Mutating a nanobody against an HK97 gp10 family phage protein

The target, an HK97 gp10 family phage protein from Microbacteriaceae: MLNERGLIAEQEALTRVAKELHGLLGPGDERAEYLGTVLAPVTSERVRAANPNGKYKMSDGQFNALPFTETLRDAVRDLRSATYREGAGTWFSAKVSVTAQGAVSAEYNYDDEPEWDAPVDAVAYLTDLEQFPRDEANQPEWLKAKLAEGRAARRS

The starting nanobody (VHH): EVQLLESGGGEVQPGGSLRLSCAASGFTISDDFMSWYRQAPGKQREWVSYINYNGNTNYAESVKGRFTISRDNAKNTLYLQMSSLRAEDTAVYYCAKSEFVPLGSELLLGPDVWGQGTLVTVKP

Modelled complex:
Amino acid sequence: MLNERGLIAEQEALTRVAKELHGLLGPGDERAEYLGTVLAPVTSERVRAANPNGKYKMSDGQFNALPFTETLRDAVRDLRSATYREGAGTWFSAKVSVTAQGAVSAEYNYDDEPEWDAPVDAVAYLTDLEQFPRDEANQPEWLKAKLAEGRAARRS
Amino acid sequence: EVQLLESGGGEVQPGGSLRLSCAASGFTISDDFMSWYRQAPGKQREWVSYINYNGNTNYAESVKGRFTISRDNAKNTLYLQMSSLRAEDTAVYYCAKSEFVPLGSELLLGPDVWGQGTLVTVKP
């Protein structure tokens, strides 16, 4: 973030996500988590609550599923826009967590190839970089390969 | 100017009931995280209950089943219905509005605005 307006916009966007997540907590929930992989045309997103009595036992804890609401989706998209860095792009995946006590954490993945539940067309990366440009020097090799694949697919 | 004004405190016998009110002005309580706290003589202020952004409630273990937090959005007022009162419930009760605020690189939810408090005395 290079100026005060950019820092304020990012903090406001994260606050909206945090408010939406905290509003989803129910009895016994210790933390609400958003986990998402996002490109402009395609997403894989879920919301869960960490709960010691949670229905779903995972390697990283016990959880209940939470709804991915429209207002949370809008807040996440605003966060993705607010965290765009000129020439360096925006993140491809993120984890945002809010504890019942109101502590917020955010982890953003700008550089690693995101994991998808199902195959994603390489054209989706092209479409995303049209909206969120990234200088070639800031493109990891896996991303350059995806972009080349997408360009080839568009030409055919 | 966000303001909170508690009322409804007083003296009560053990096992009795009281309802505390917190009139809010300068904001809409249904859009915010609202809490009750209490402070017994010589002790630190402690959390009692909250009602969050979606109207979900939670309670300190010491008051579960005896206290109920609620709000009336038309009156912009937060309530704490207290029943089965005990001597250890004697305290000044405060309502609070909380906000997510930046603290360095962190973002924390904490009480932002407090009321002046209302005294509840449960006779021995």

The site comprised a helical stretch of the target from Q11 to L24, the loop residue L25, and a strand-and-loop segment from V98 to V104. Numbering is sequential along each chain, with no antibody scheme. Every structure, gain and loss described here was computed rather than measured. Each mutant was built on the best design so far, called the template, and all mutations were in the binder.

1. Taken alone, N54L was predicted to bind more tightly than the starting design. The start had no reliable docked position, whereas the mutant placed L54, in CDR2, against the target's G23 and L24 at the end of the helix. Glycine leaves the backbone exposed, and with a neighbouring leucine it plausibly offered a good seat for a nonpolar side chain. This mutant became the template.

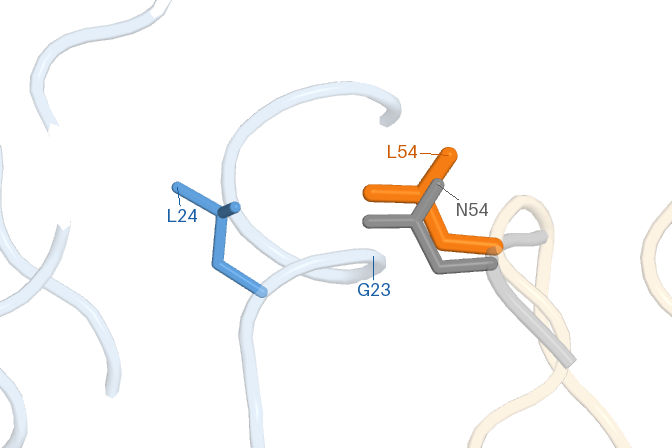
N54L beside target G23 and L24, with the old side chain in gray, the new one in orange and target residues in blue. In every panel, a dashed line is a polar contact in that particular model; the text goes by what most predictions agree on, which may be fewer bonds.

2. In terms of predicted binding, Y53H made the binder far inferior to the template. Y53 in CDR2 had rested on the target's K19, and with histidine the complex could no longer be placed with confidence. A tyrosine ring can cover the aliphatic stem of a lysine, and the smaller, more polar ring may have done that too poorly in this background. The mutation was dropped.

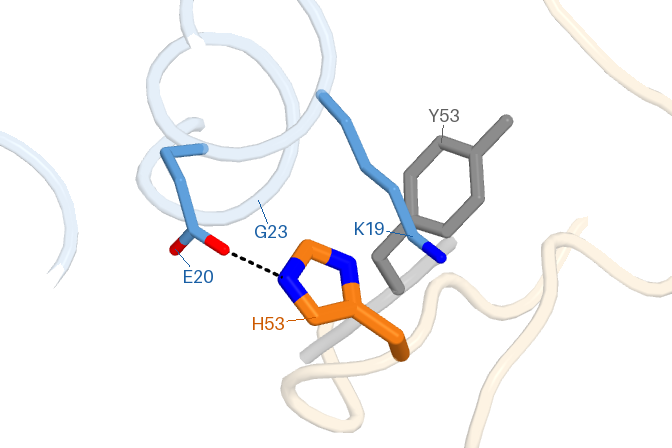
Y53H with target K19, E20 and G23.

3. Introducing N52S gave a steep decline in computed binding. N52 in CDR2 had hydrogen-bonded to the side chain and backbone of the target's H22 while lying against H22 and G23. The mutant had no dependable pose. Serine is also polar, but probably offered too little reach or bulk to hold this end of the helix. The template kept N52.

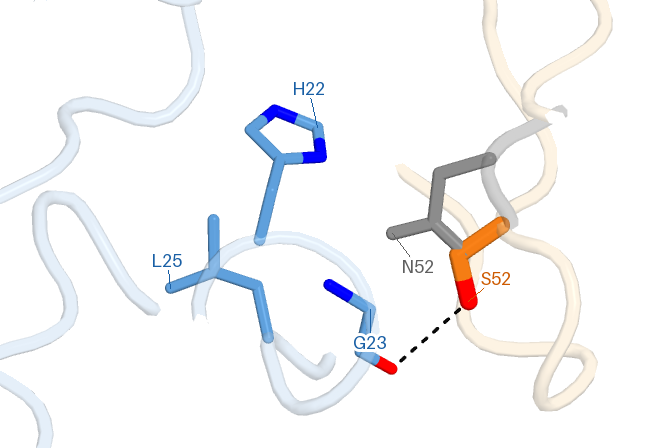
N52S near target H22, G23 and L25.

4. On its own, L107I was expected to bind much less tightly than the template. L107 in CDR3 had touched the target's L14, T15 and V104 and paired its backbone with that of V104, bridging helix and strand. Isoleucine left the docking uncertain. It is just as hydrophobic but branches next to the backbone, so shape was the likely problem. Leucine stayed.

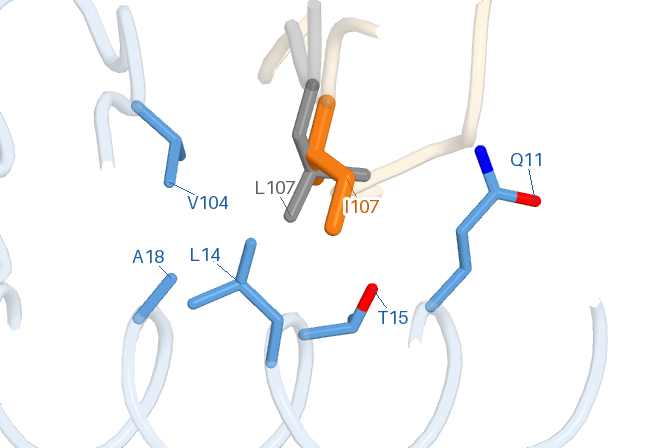
L107I among target Q11, L14, T15, A18 and V104.

5. For modelled binding, N56V+F100W+L107A left the binder far below the template. N56 in CDR2 had hydrogen-bonded to the backbone of the target's G23 and leaned on L25. F100 in CDR3 had sat between the target's helix (T15, A18, K19) and strands (V98, G102, V104), sharing T15 and V104 with the binder's L107. No convincing complex remained. Valine cannot make a side-chain hydrogen bond, tryptophan needs more room and alanine fills less, so any of the three could have hurt. None was kept.

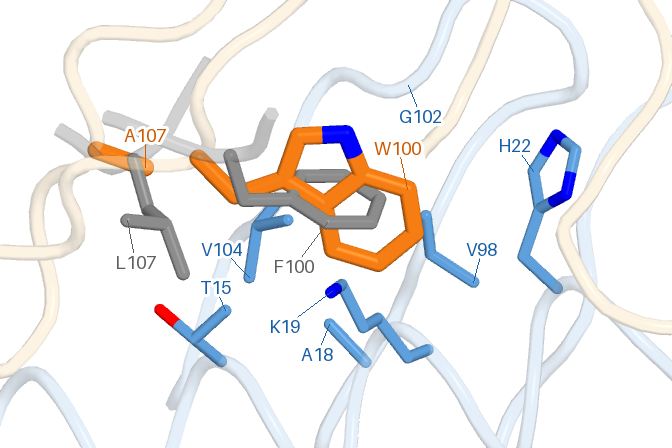
F100W+L107A with target T15, A18, K19, H22, V98, G102 and V104.

6. Introducing P102Y gave an improvement in predicted binding. This CDR3 position lay against the target's Q11 both before and after, while the binder's F100 lost its contact with target T15. The contacts did not really explain the gain, although a broad ring against the glutamine, or release from proline's backbone constraint, might have helped. The template now carried N54L+P102Y.

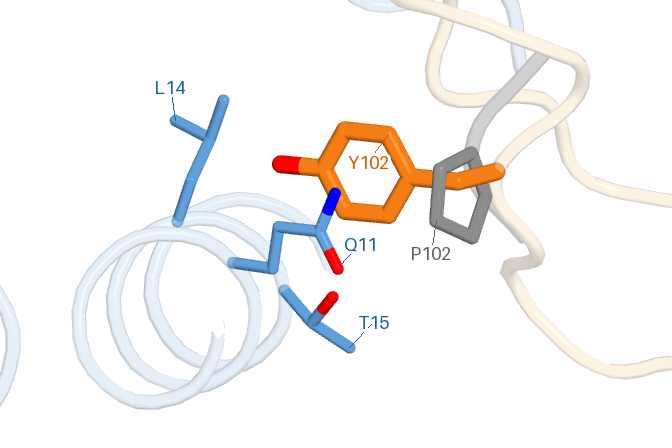
P102Y next to target Q11, L14 and T15.

7. Taken together, F33E+Y50H+Y102H+L109N was predicted to bind far less tightly than the template. F33 in CDR1 and Y50 in CDR2 had both pressed on the target's H22, and Y102 on its Q11. L109 in CDR3 had met the target's G102 through packing and a backbone hydrogen bond. The mutant could not be docked reliably. Making all these side chains more polar probably stripped away useful packing surface, but the blame could not be assigned to any one. The set was discarded.

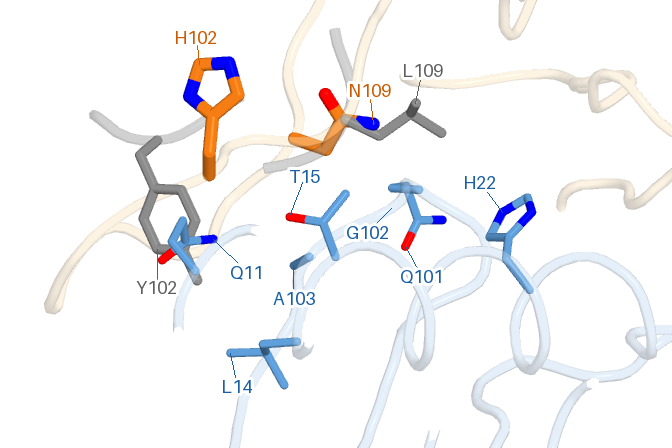
L109N+Y102H with target Q11, L14, T15, H22 and Q101 to A103.

8. As far as computed binding went, L54I made the binder much worse than the template. Isoleucine still touched the target's G23 but no longer reached L24, and the binder's N52 lost its hydrogen bonds and packing with target H22. Branching close to the backbone may have shifted CDR2 enough to disturb that neighbour. L54 was retained.

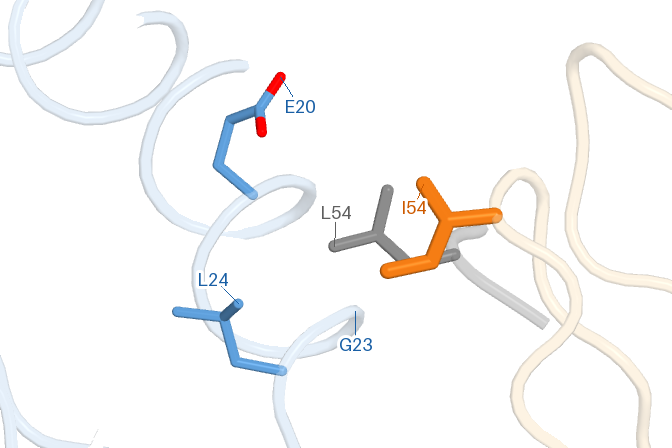
L54I beside target E20, G23 and L24.

9. With Y102D came a sharp drop in expected binding. The ring that had rested on the target's Q11 gave way to a short carboxylate, and no trustworthy pose was found. Aspartate offers little packing surface and is costly to remove from water, either of which could have mattered here. The template was unchanged.

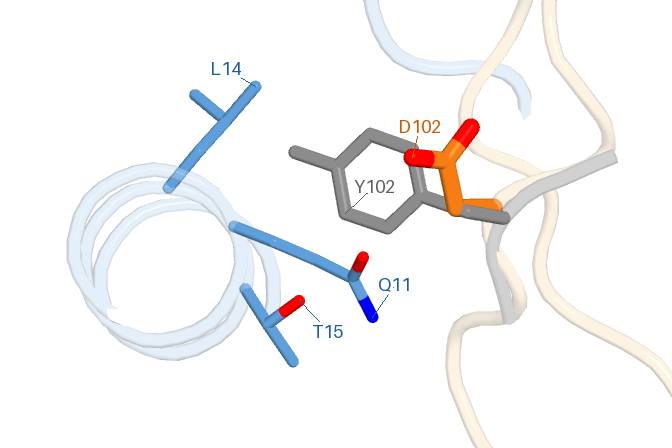
Y102D near target Q11, L14 and T15.

10. By itself, F33Y was modelled as binding much more weakly than the template. F33 had simply lain against the target's H22. Tyrosine kept that contact, touched target K19, and hydrogen-bonded to H22 and to the backbone of K19 and G23. The binder's D31 and Y53 also gained hydrogen bonds to target K19, but N52 lost its packing and side-chain hydrogen bond with target H22. The added hydroxyl may have competed with N52, and new hydrogen bonds need not repay the cost of burying polar groups. The mutant was set aside.

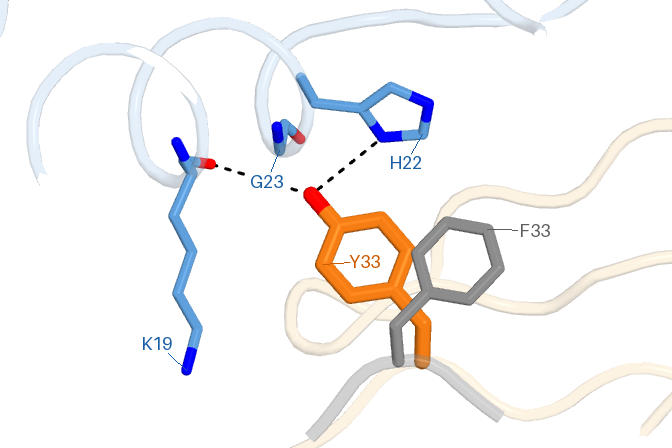
F33Y with target K19, H22 and G23.

11. In terms of predicted binding, F33T+Y53H+V101L made the binder superior to the template. T33 only grazed the target's H22, while H53 lay against target K19 and E20 and hydrogen-bonded to E20. Position 101 in CDR3 had no lasting target contact before or after. The binder's Y50 gained a hydrogen bond to target H22 as N52 let go of that side chain and bonded to the G23 backbone, and the binder's D31 gained a backbone hydrogen bond to target K19. Since Y53H alone had done badly in mutant 2, its effect apparently depended on its surroundings, perhaps on room freed at position 33. All three mutations entered the template.

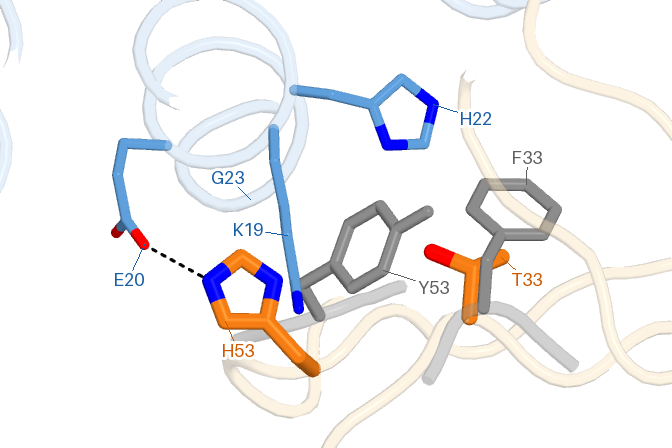
Y53H+F33T with target K19, E20, H22 and G23.

12. Introducing Y102L brought a large decline in modelled binding. Tyrosine had touched only the target's Q11, whereas leucine also reached L14, T15 and V104 and made a backbone hydrogen bond to Q11. Elsewhere, the binder's L54 picked up target L24, and Y50 lost its hydrogen bond to target H22. The broader packing did not account for the result, though settling leucine there may have pulled the rest of the interface out of line. Y102 stayed.

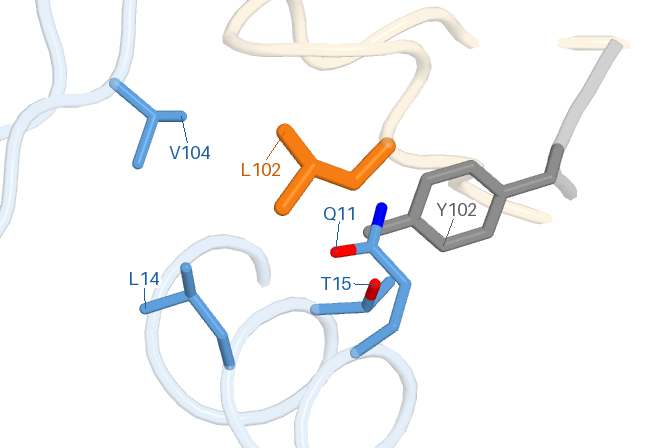
Y102L with target Q11, L14, T15 and V104, the old binder laid onto the new pose.

13. As a set, D31E+H53Y+Y102H+L107N was expected to bind far less tightly than the template. D31 in CDR1 had bonded through its backbone to target K19, H53 had engaged target K19 and E20, Y102 had touched target Q11, and L107 had held target L14 and V104. No credible pose survived. A polar asparagine against that hydrophobic pair was a natural suspect given mutant 4, but it was not tested separately. Nothing was carried forward.

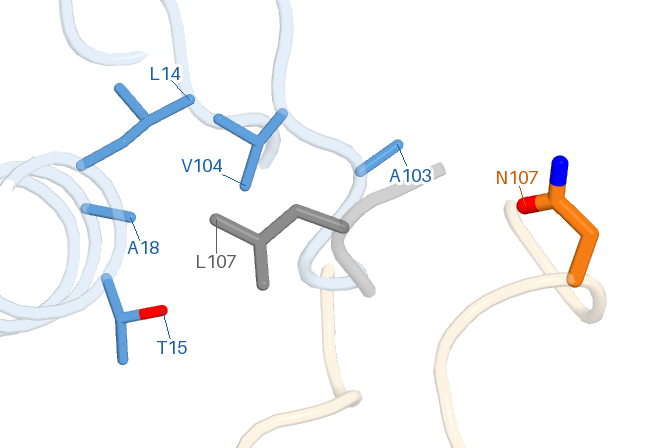
L107N with target L14, T15, A18, A103 and V104, the mutant laid onto the earlier design's pose.

14. For computed binding, L54W put the binder far behind the template. In this template L54 touched the target's G23. Tryptophan did too and added a hydrogen bond to target E20, while the binder's D32 gained a salt bridge with target K19. These contacts left the loss unexplained, although the large, rigid indole may have fitted the helix end less comfortably. Leucine was kept.

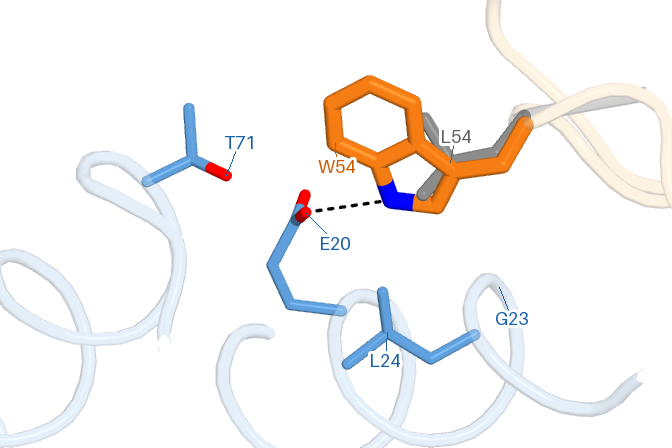
L54W near target E20, G23, L24 and T71.

15. Introducing N52T+S98M+E106I+L108Q produced a gain in predicted binding. T52 kept the packing and backbone hydrogen bond at the target's G23 but gave up the bond to the H22 backbone. In CDR3, Q108 still touched target A103 and added a hydrogen bond to the backbone of target Q101, while positions 98 and 106 had no stable target contact in either form. The binder's D32 formed a salt bridge with target K19, and L54 regained target L24. Glutamine's polar tip plausibly suited the exposed loop backbone, and threonine has a methyl group that the serine of mutant 3 lacked, but no single mutation could be credited. All four were adopted.

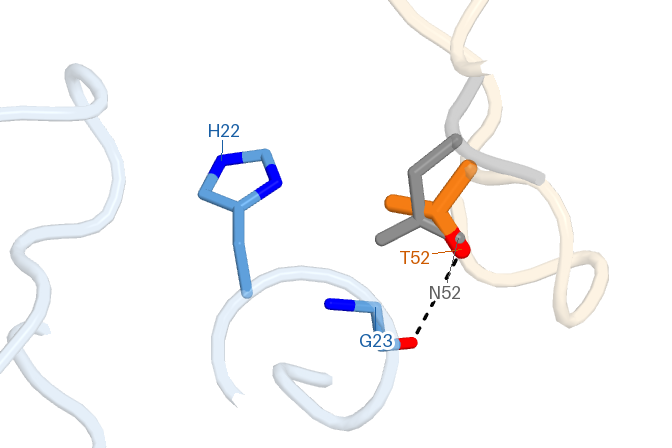
N52T beside target H22 and G23.

16. Taken together, N56L+Y102Q+L109F was predicted to bind much less tightly than the template. L56 lay against the target's L24 and L25 but could not replace asparagine's hydrogen bond to the G23 backbone. Q102 still touched target Q11. F109 stayed on target H22 and G102 but lost the backbone pairing with G102. The binder's L107 gained target T15 yet lost its own pairing with V104, and Y50 lost its hydrogen bonds to target H22 and the A100 backbone. The mutations may jointly have lifted CDR3 off the target's strand, and they were not kept.

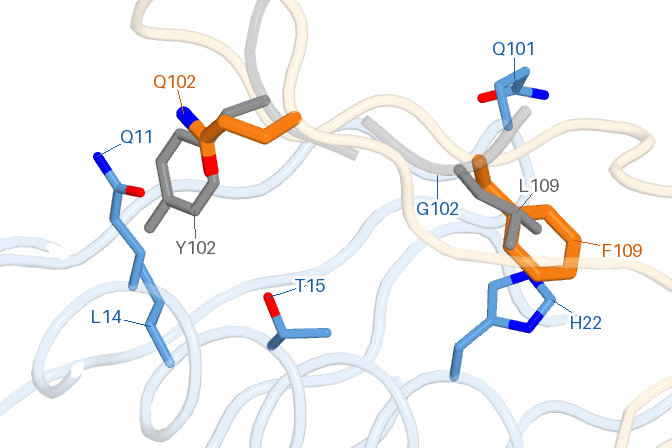
L109F+Y102Q with target Q11, L14, T15, H22, Q101 and G102.

The best design overall was mutant 15, carrying F33T+N52T+Y53H+N54L+S98M+V101L+P102Y+E106I+L108Q. It had a confidently modelled interface and was predicted to bind far better than the start.

Its sequence: EVQLLESGGGEVQPGGSLRLSCAASGFTISDDTMSWYRQAPGKQREWVSYITHLGNTNYAESVKGRFTISRDNAKNTLYLQMSSLRAEDTAVYYCAKMEFLYLGSILQLGPDVWGQGTLVTVKP

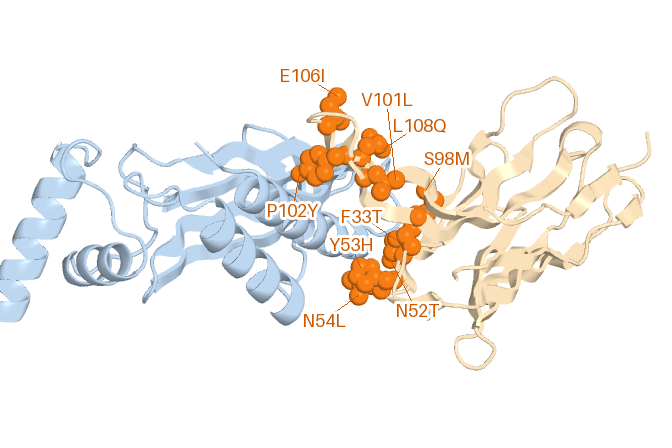
The final complex, with the target in pale blue, the binder in pale orange and side chains that differ from the start as orange spheres.

Against this target, the predictions favored a CDR3 that paired its backbone with the target's strand, L107 with target V104 and L109 with target G102. Those leucines and F100 supplied hydrophobic packing between helix and strand. Tyrosine was the preferred residue at binder position 102, against target Q11, and Q108 offered an amide to the backbone of target Q101.

At the end of the helix, they favored leucine at binder position 54, flanked by compact polar residues, T52 and N56, bonding to the backbone of target G23. The binder's Y50 linked target H22 and A100, while D31 and D32 engaged target K19. H53 met target E20, but was favored only in a combination that included the smaller T33.

The predictions disfavored isoleucine at binder position 54 or 107, tryptophan at 54, serine at 52, tyrosine at 33, and aspartate or leucine at 102. They also went against combinations that made the hydrophobic CDR3 contacts polar or lost the strand pairing. Extra contacts alone were a poor guide, since several mutants gained them and were still predicted to bind far worse.